An antibody Fv against a bacterial antibiotic biosynthesis monooxygenase

The target is a bacterial protein of the antibiotic biosynthesis monooxygenase family. The site is a largely helical surface where charged side chains lie among leucines and aromatic rings.

Target sequence: MSGKLVVRMAELEIDPDQLEAYRALLAEEIEASVTLEDGVLSLHVVSIKDSPHKIRILEVYASSKAYEVHLRTPHFLKYKSGTAGMVTSLTLVDVEPVMMRAKP

Starting Fv: VH: QVQLQESGAGLVKPSETLSLTCGVAGGDISLYFLSWIRQPPGKGLEWIGEILDFEYINYNPSLKSRVTISVDTSKSQFSLKLSSVTAADTAVYYCARSSDDEKITEAFVYWGQGTLVTVSS VL: DIQMTQSPSILSASVGDRVTITCRASQSIDDDLAWYQQKPGKAPTLVIYDASNLYSGVPSRFSGTESGTEFTLTISSLQPDDFATYYCQQADDTSWTFGQGTKLEIK

Every structure and binding outcome here comes from prediction, and none has been measured. Antibody residues carry H: or L: for the heavy or light chain, and target residues have no prefix. Numbering is sequential along each chain. Each mutant is made from and compared with the reference, the best design so far, which is initially the starting Fv.

The first mutation, L:Thr94Lys, replaces a CDR-L3 threonine that rests against Ser64 and Lys65. Computed binding goes down, and the mutant cannot be placed reliably on the target. A long, positive side chain beside Lys65 probably invites repulsion.

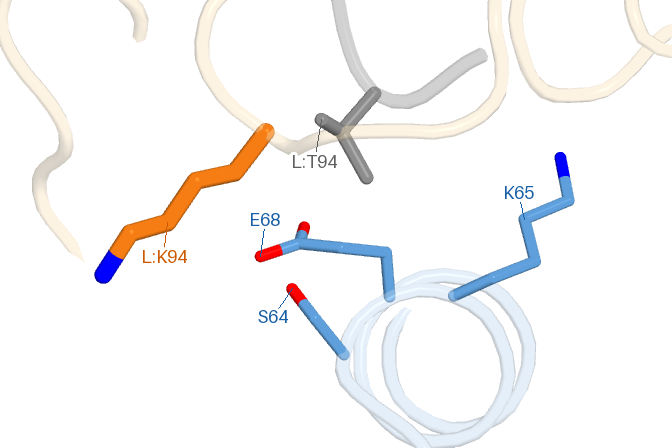
L:Thr94Lys near Ser64, Lys65 and Glu68, with the old side chain gray, the new one orange and target residues blue. In every panel, a dashed line is a polar contact in that particular model; the text goes by what most predictions agree on, which may be fewer bonds.

The next mutant combines H:Asp53Tyr, L:Asp92Tyr and L:Trp96His. In CDR-H2, H:Asp53 forms a salt bridge with Lys80. In CDR-L3, L:Asp92 has a backbone hydrogen bond to Lys65, and L:Trp96 lies against Arg72. The set is predicted to impair binding, and its contacts are uncertain. Losing the salt bridge may contribute, but the three effects cannot be separated.

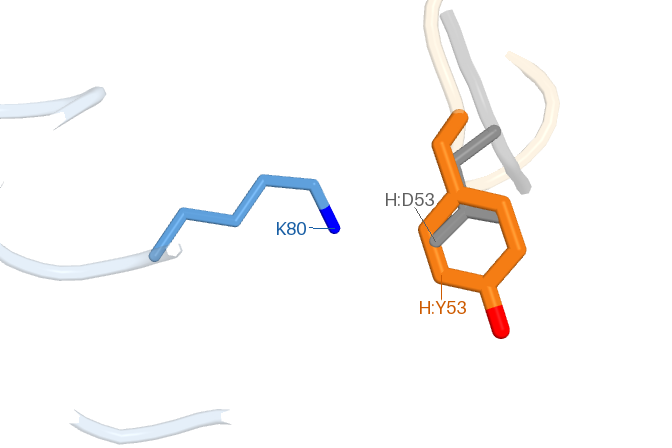
H:Asp53Tyr beside Lys80, laid onto the reference pose.

H:Glu55Trp changes a CDR-H2 residue that lies along Lys80, pairs with its charge and makes a backbone hydrogen bond to Tyr67. The mutation is predicted to be damaging. No dependable pose emerges, but an indole cannot keep the salt bridge and may be too bulky here.

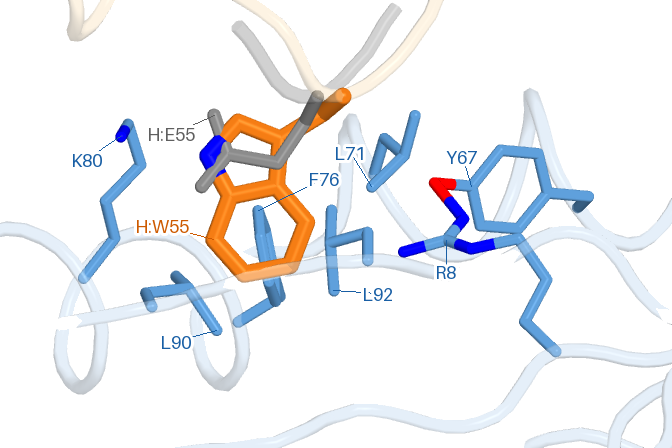
H:Glu55Trp among Tyr67, Leu71, Phe76, Lys80 and neighboring target residues.

H:Leu31Phe, H:Phe54Leu and H:Asn58Asp come together. The CDR-H1 leucine touches Lys80 and Ser81, while in CDR-H2 the phenylalanine has no steady partner and the asparagine only grazes Glu68. Computed binding falls, leaving the geometry unresolved. Crowding at H:31 and a new negative charge near Glu68 are both possible causes.

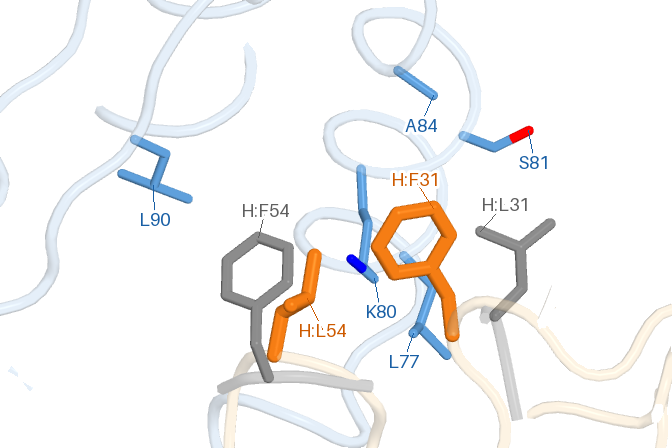
H:Leu31Phe and H:Phe54Leu on the reference pose, with Leu77, Lys80, Ser81 and Leu90.

H:Asp53Ser, H:Phe54Tyr and H:Glu55Asp alter both acidic partners of Lys80 and the ring between them. Together they are predicted to impair binding, with no clear docking arrangement. Removing one carboxylate and shortening the reach of the other plausibly loosens the hold on Lys80.

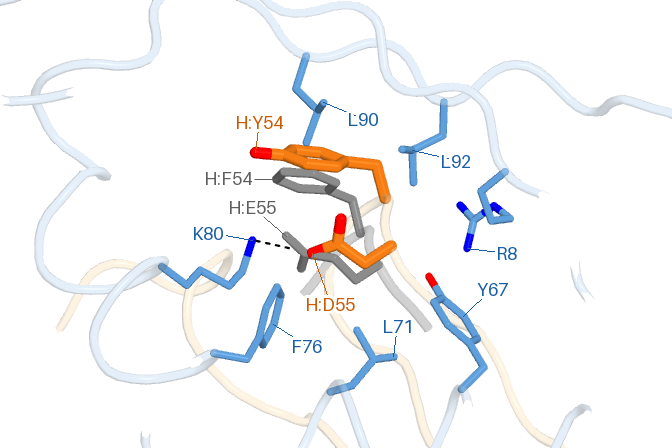
H:Glu55Asp and H:Phe54Tyr with target residues including Tyr67, Lys80, Leu90 and Leu92.

In the light chain, L:Asp30Ser, L:Asp92Tyr and L:Trp96Tyr replace a CDR-L1 residue without lasting contacts, a backbone partner of Lys65 and the indole against Arg72. Computed binding goes down, and new contacts cannot be assigned. Both mutants containing L:Asp92Tyr have fared worse, which casts suspicion on it, although neither isolates it.

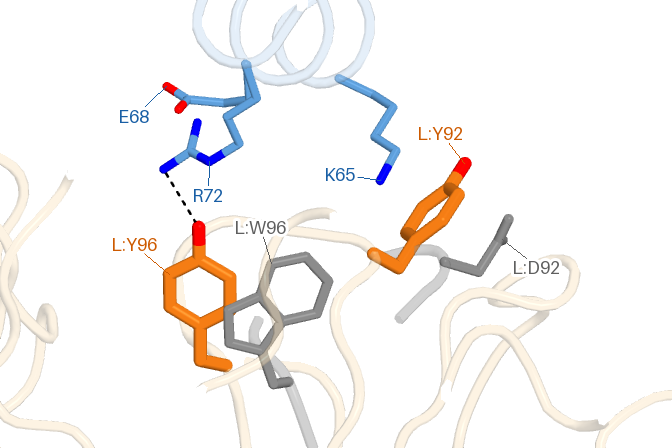
L:Trp96Tyr and L:Asp92Tyr near Lys65, Glu68 and Arg72.

L:Asp93Leu replaces a CDR-L3 aspartate that only brushes Lys65 and Glu68. It is predicted to be damaging and gives no trustworthy pose. Such faint contacts do not explain the result, though the aspartate may help shape the loop.

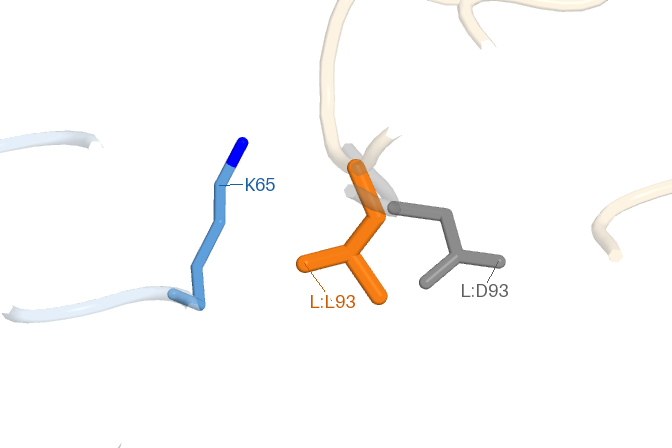
L:Asp93Leu beside Lys65, overlaid on the reference pose.

H:Leu31Ala, H:Phe33Asp and L:Trp96Ala change the leucine against Lys80 and Ser81, the CDR-H1 ring against Leu71 and Arg72, and the indole against Arg72. Computed binding drops sharply, and the complex is poorly defined. Stripping three large hydrophobic side chains at once probably removes much of the packing surface.

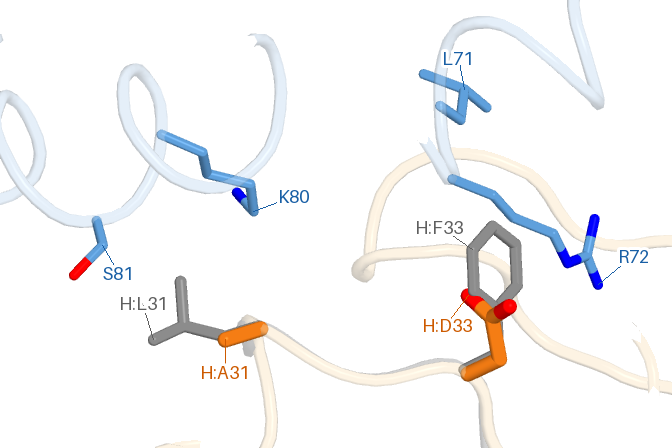
H:Leu31Ala and H:Phe33Asp on the reference pose, with Leu71, Arg72, Lys80 and Ser81.

L:Thr94Val exchanges the hydroxyl of the threonine beside Ser64 and Lys65 for a methyl group. The mutation is predicted to impair binding, and its placement is uncertain. Since valine is nearly the same shape and lysine also fares worse, the position seems to prefer a side chain that is both small and polar.

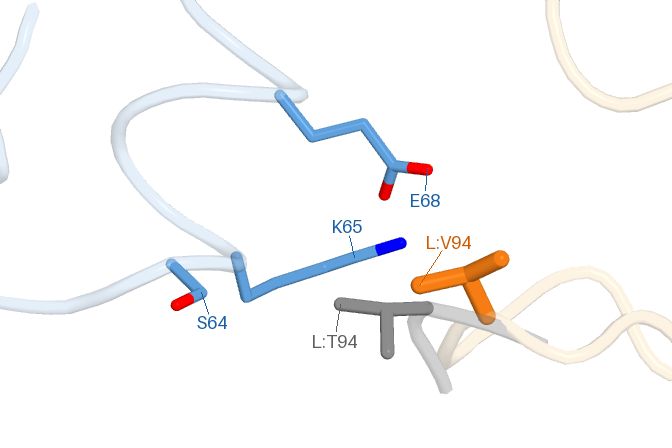
L:Thr94Val laid onto the reference pose, near Ser64, Lys65 and Glu68.

Another mutant joins H:Ser98Ala, L:Ala91Tyr and L:Trp96Tyr. The CDR-H3 serine has no persistent partner, the CDR-L3 alanine makes a backbone hydrogen bond to Lys65, and the tryptophan leans on Arg72. The combination is predicted to improve binding, and all three mutations pass into the new reference.

L:Tyr96 now hydrogen bonds to Glu68 and Arg72, L:Tyr91 keeps the backbone bond, and H:Ala98 still has no steady partner. Elsewhere, H:Phe33 gains contact with Glu68 and H:Phe54 with Leu92. A ring bearing a hydroxyl, able to donate and accept hydrogen bonds, seems well suited to the charged pair facing L:96. Yet L:Trp96Tyr also appears in an earlier mutant with lower computed binding, so the credit belongs to the set.

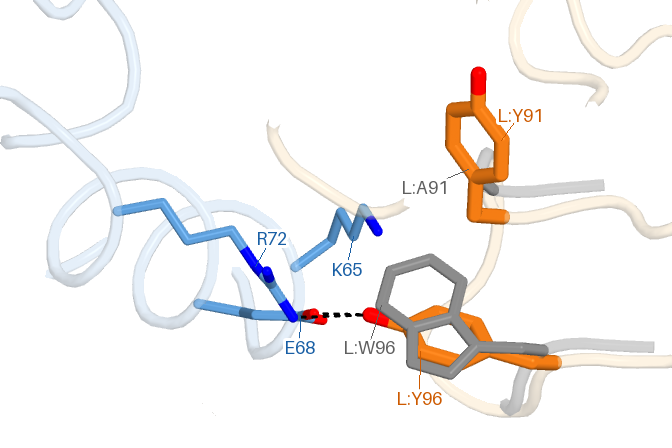
L:Trp96Tyr and L:Ala91Tyr near Lys65, Glu68 and Arg72.

H:Tyr56Lys replaces a CDR-H2 ring that lies across Tyr67, Glu68 and Leu71. Computed binding goes down steeply, with no reliable pose. Lysine could in principle pair with Glu68, but a flexible chain is probably a poor substitute for a broad aromatic face on this helix.

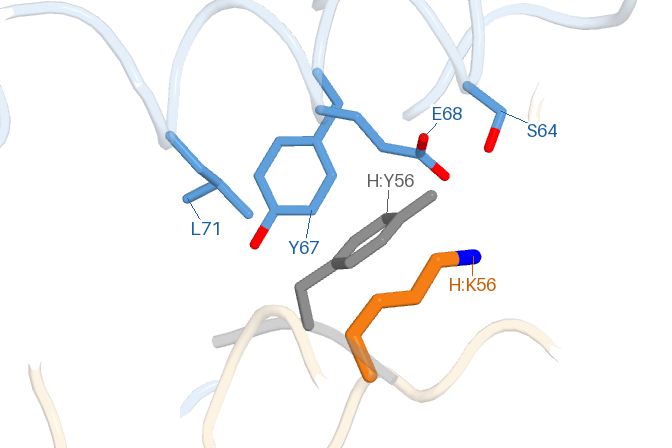
H:Tyr56Lys with Ser64, Tyr67, Glu68 and Leu71.

H:Glu50Arg, H:Asp53Asn and L:Asp93Leu are made together. H:Glu50, in CDR-H2, forms a salt bridge with Arg72 while sitting near the like charge of Glu68. H:Asp53 pairs with Lys80, and L:Asp93 skims Lys65. The set is predicted to be severely damaging, and its contacts are unresolved. Both salt bridges are forfeited, and the new arginine may repel Arg72, though no single mutation can be blamed.

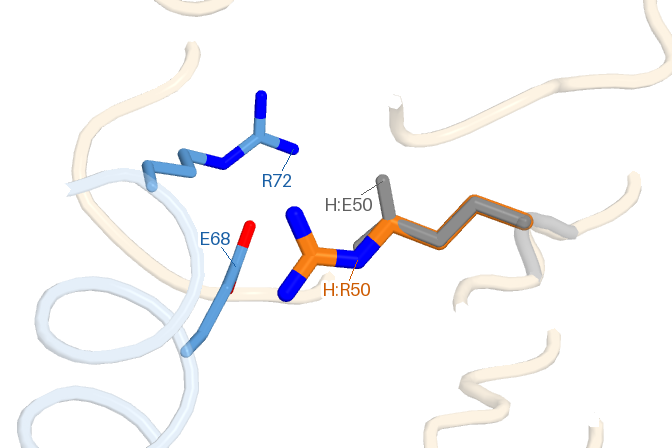
H:Glu50Arg near Glu68 and Arg72, overlaid on the reference pose.

H:Phe33Arg changes the ring that rests on Glu68, Leu71 and Arg72. It is predicted to impair binding greatly, and no settled complex results. The likely costs are lost packing against Leu71 and a positive charge next to Arg72.

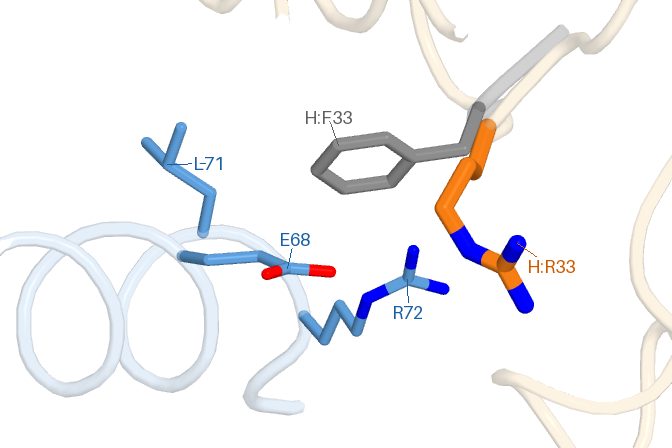
H:Phe33Arg on the reference pose, with Glu68, Leu71 and Arg72.

H:Leu52Phe replaces a CDR-H2 leucine whose only partner is Leu71. Computed binding goes up sharply, and the mutant becomes the reference. The ring keeps Leu71 and also reaches Phe76, Leu77 and Lys80. Nearby, H:Glu55 gives up packing against Leu71, Phe76 and Lys80 but retains its salt bridge. The larger side chain appears to fill a hydrophobic patch that leucine only partly covers.

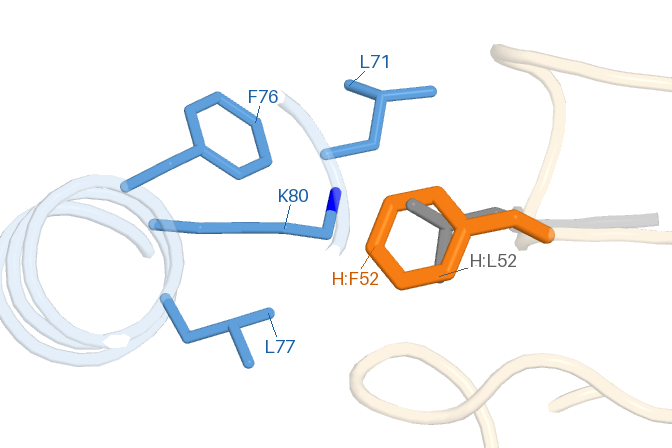
H:Leu52Phe among Leu71, Phe76, Leu77 and Lys80.

H:Phe33Asp puts a short acid in place of the ring against Glu68, Leu71 and Arg72. Computed binding falls a long way, and the pose is uncertain. With either charge predicted to be very damaging here, the position probably depends on nonpolar packing more than on pairing with its charged neighbors.

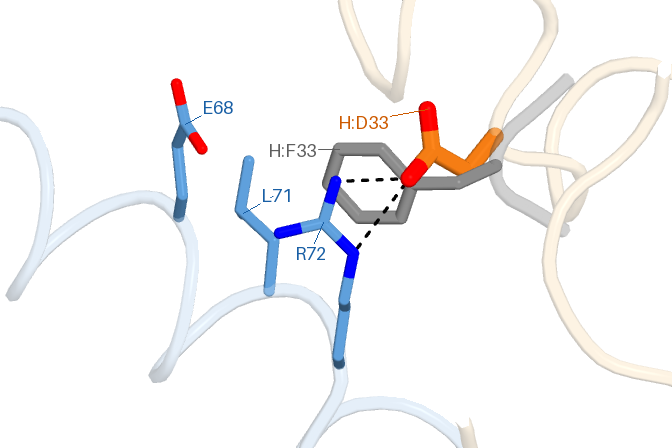
H:Phe33Asp beside Glu68, Leu71 and Arg72.

The best design overall carries H:Leu52Phe, H:Ser98Ala, L:Ala91Tyr and L:Trp96Tyr. Its computed binding is far better than that of the starting Fv, and its interface is predicted with moderate confidence.

Final Fv: VH: QVQLQESGAGLVKPSETLSLTCGVAGGDISLYFLSWIRQPPGKGLEWIGEIFDFEYINYNPSLKSRVTISVDTSKSQFSLKLSSVTAADTAVYYCARASDDEKITEAFVYWGQGTLVTVSS VL: DIQMTQSPSILSASVGDRVTITCRASQSIDDDLAWYQQKPGKAPTLVIYDASNLYSGVPSRFSGTESGTEFTLTISSLQPDDFATYYCQQYDDTSYTFGQGTKLEIK

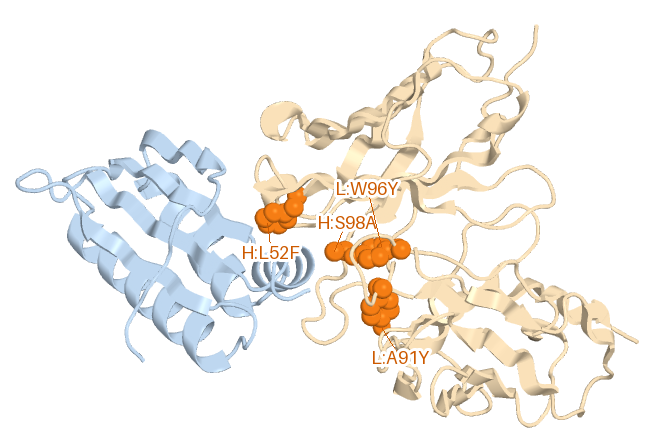
The whole final complex, with the target pale blue, the Fv pale orange and the side chains that differ from the start as orange spheres.

Against this target, the predictions favor an aromatic core around Leu71, made of H:Phe33, H:Phe52 and H:Tyr56, with the ring at H:52 extending to Phe76 and Leu77. H:Leu31 on Lys80 and Ser81, and H:Phe54 on Leu90 and Leu92, flank this core. Acids meet the surrounding positive charges: H:Glu50 pairs with Arg72, H:Asp53 and H:Glu55 with Lys80, and H:Glu106 with Lys65. In CDR-L3, the favored arrangement keeps backbone hydrogen bonds to Lys65, a small polar threonine at L:94 and, together with L:Tyr91 and H:Ala98, a tyrosine at L:96 that links Glu68 and Arg72. The predictions argue against putting charges in place of the rings at H:33 and H:56, removing the acidic partners of Arg72 and Lys80, placing lysine at L:94, or making L:93 or L:94 hydrophobic.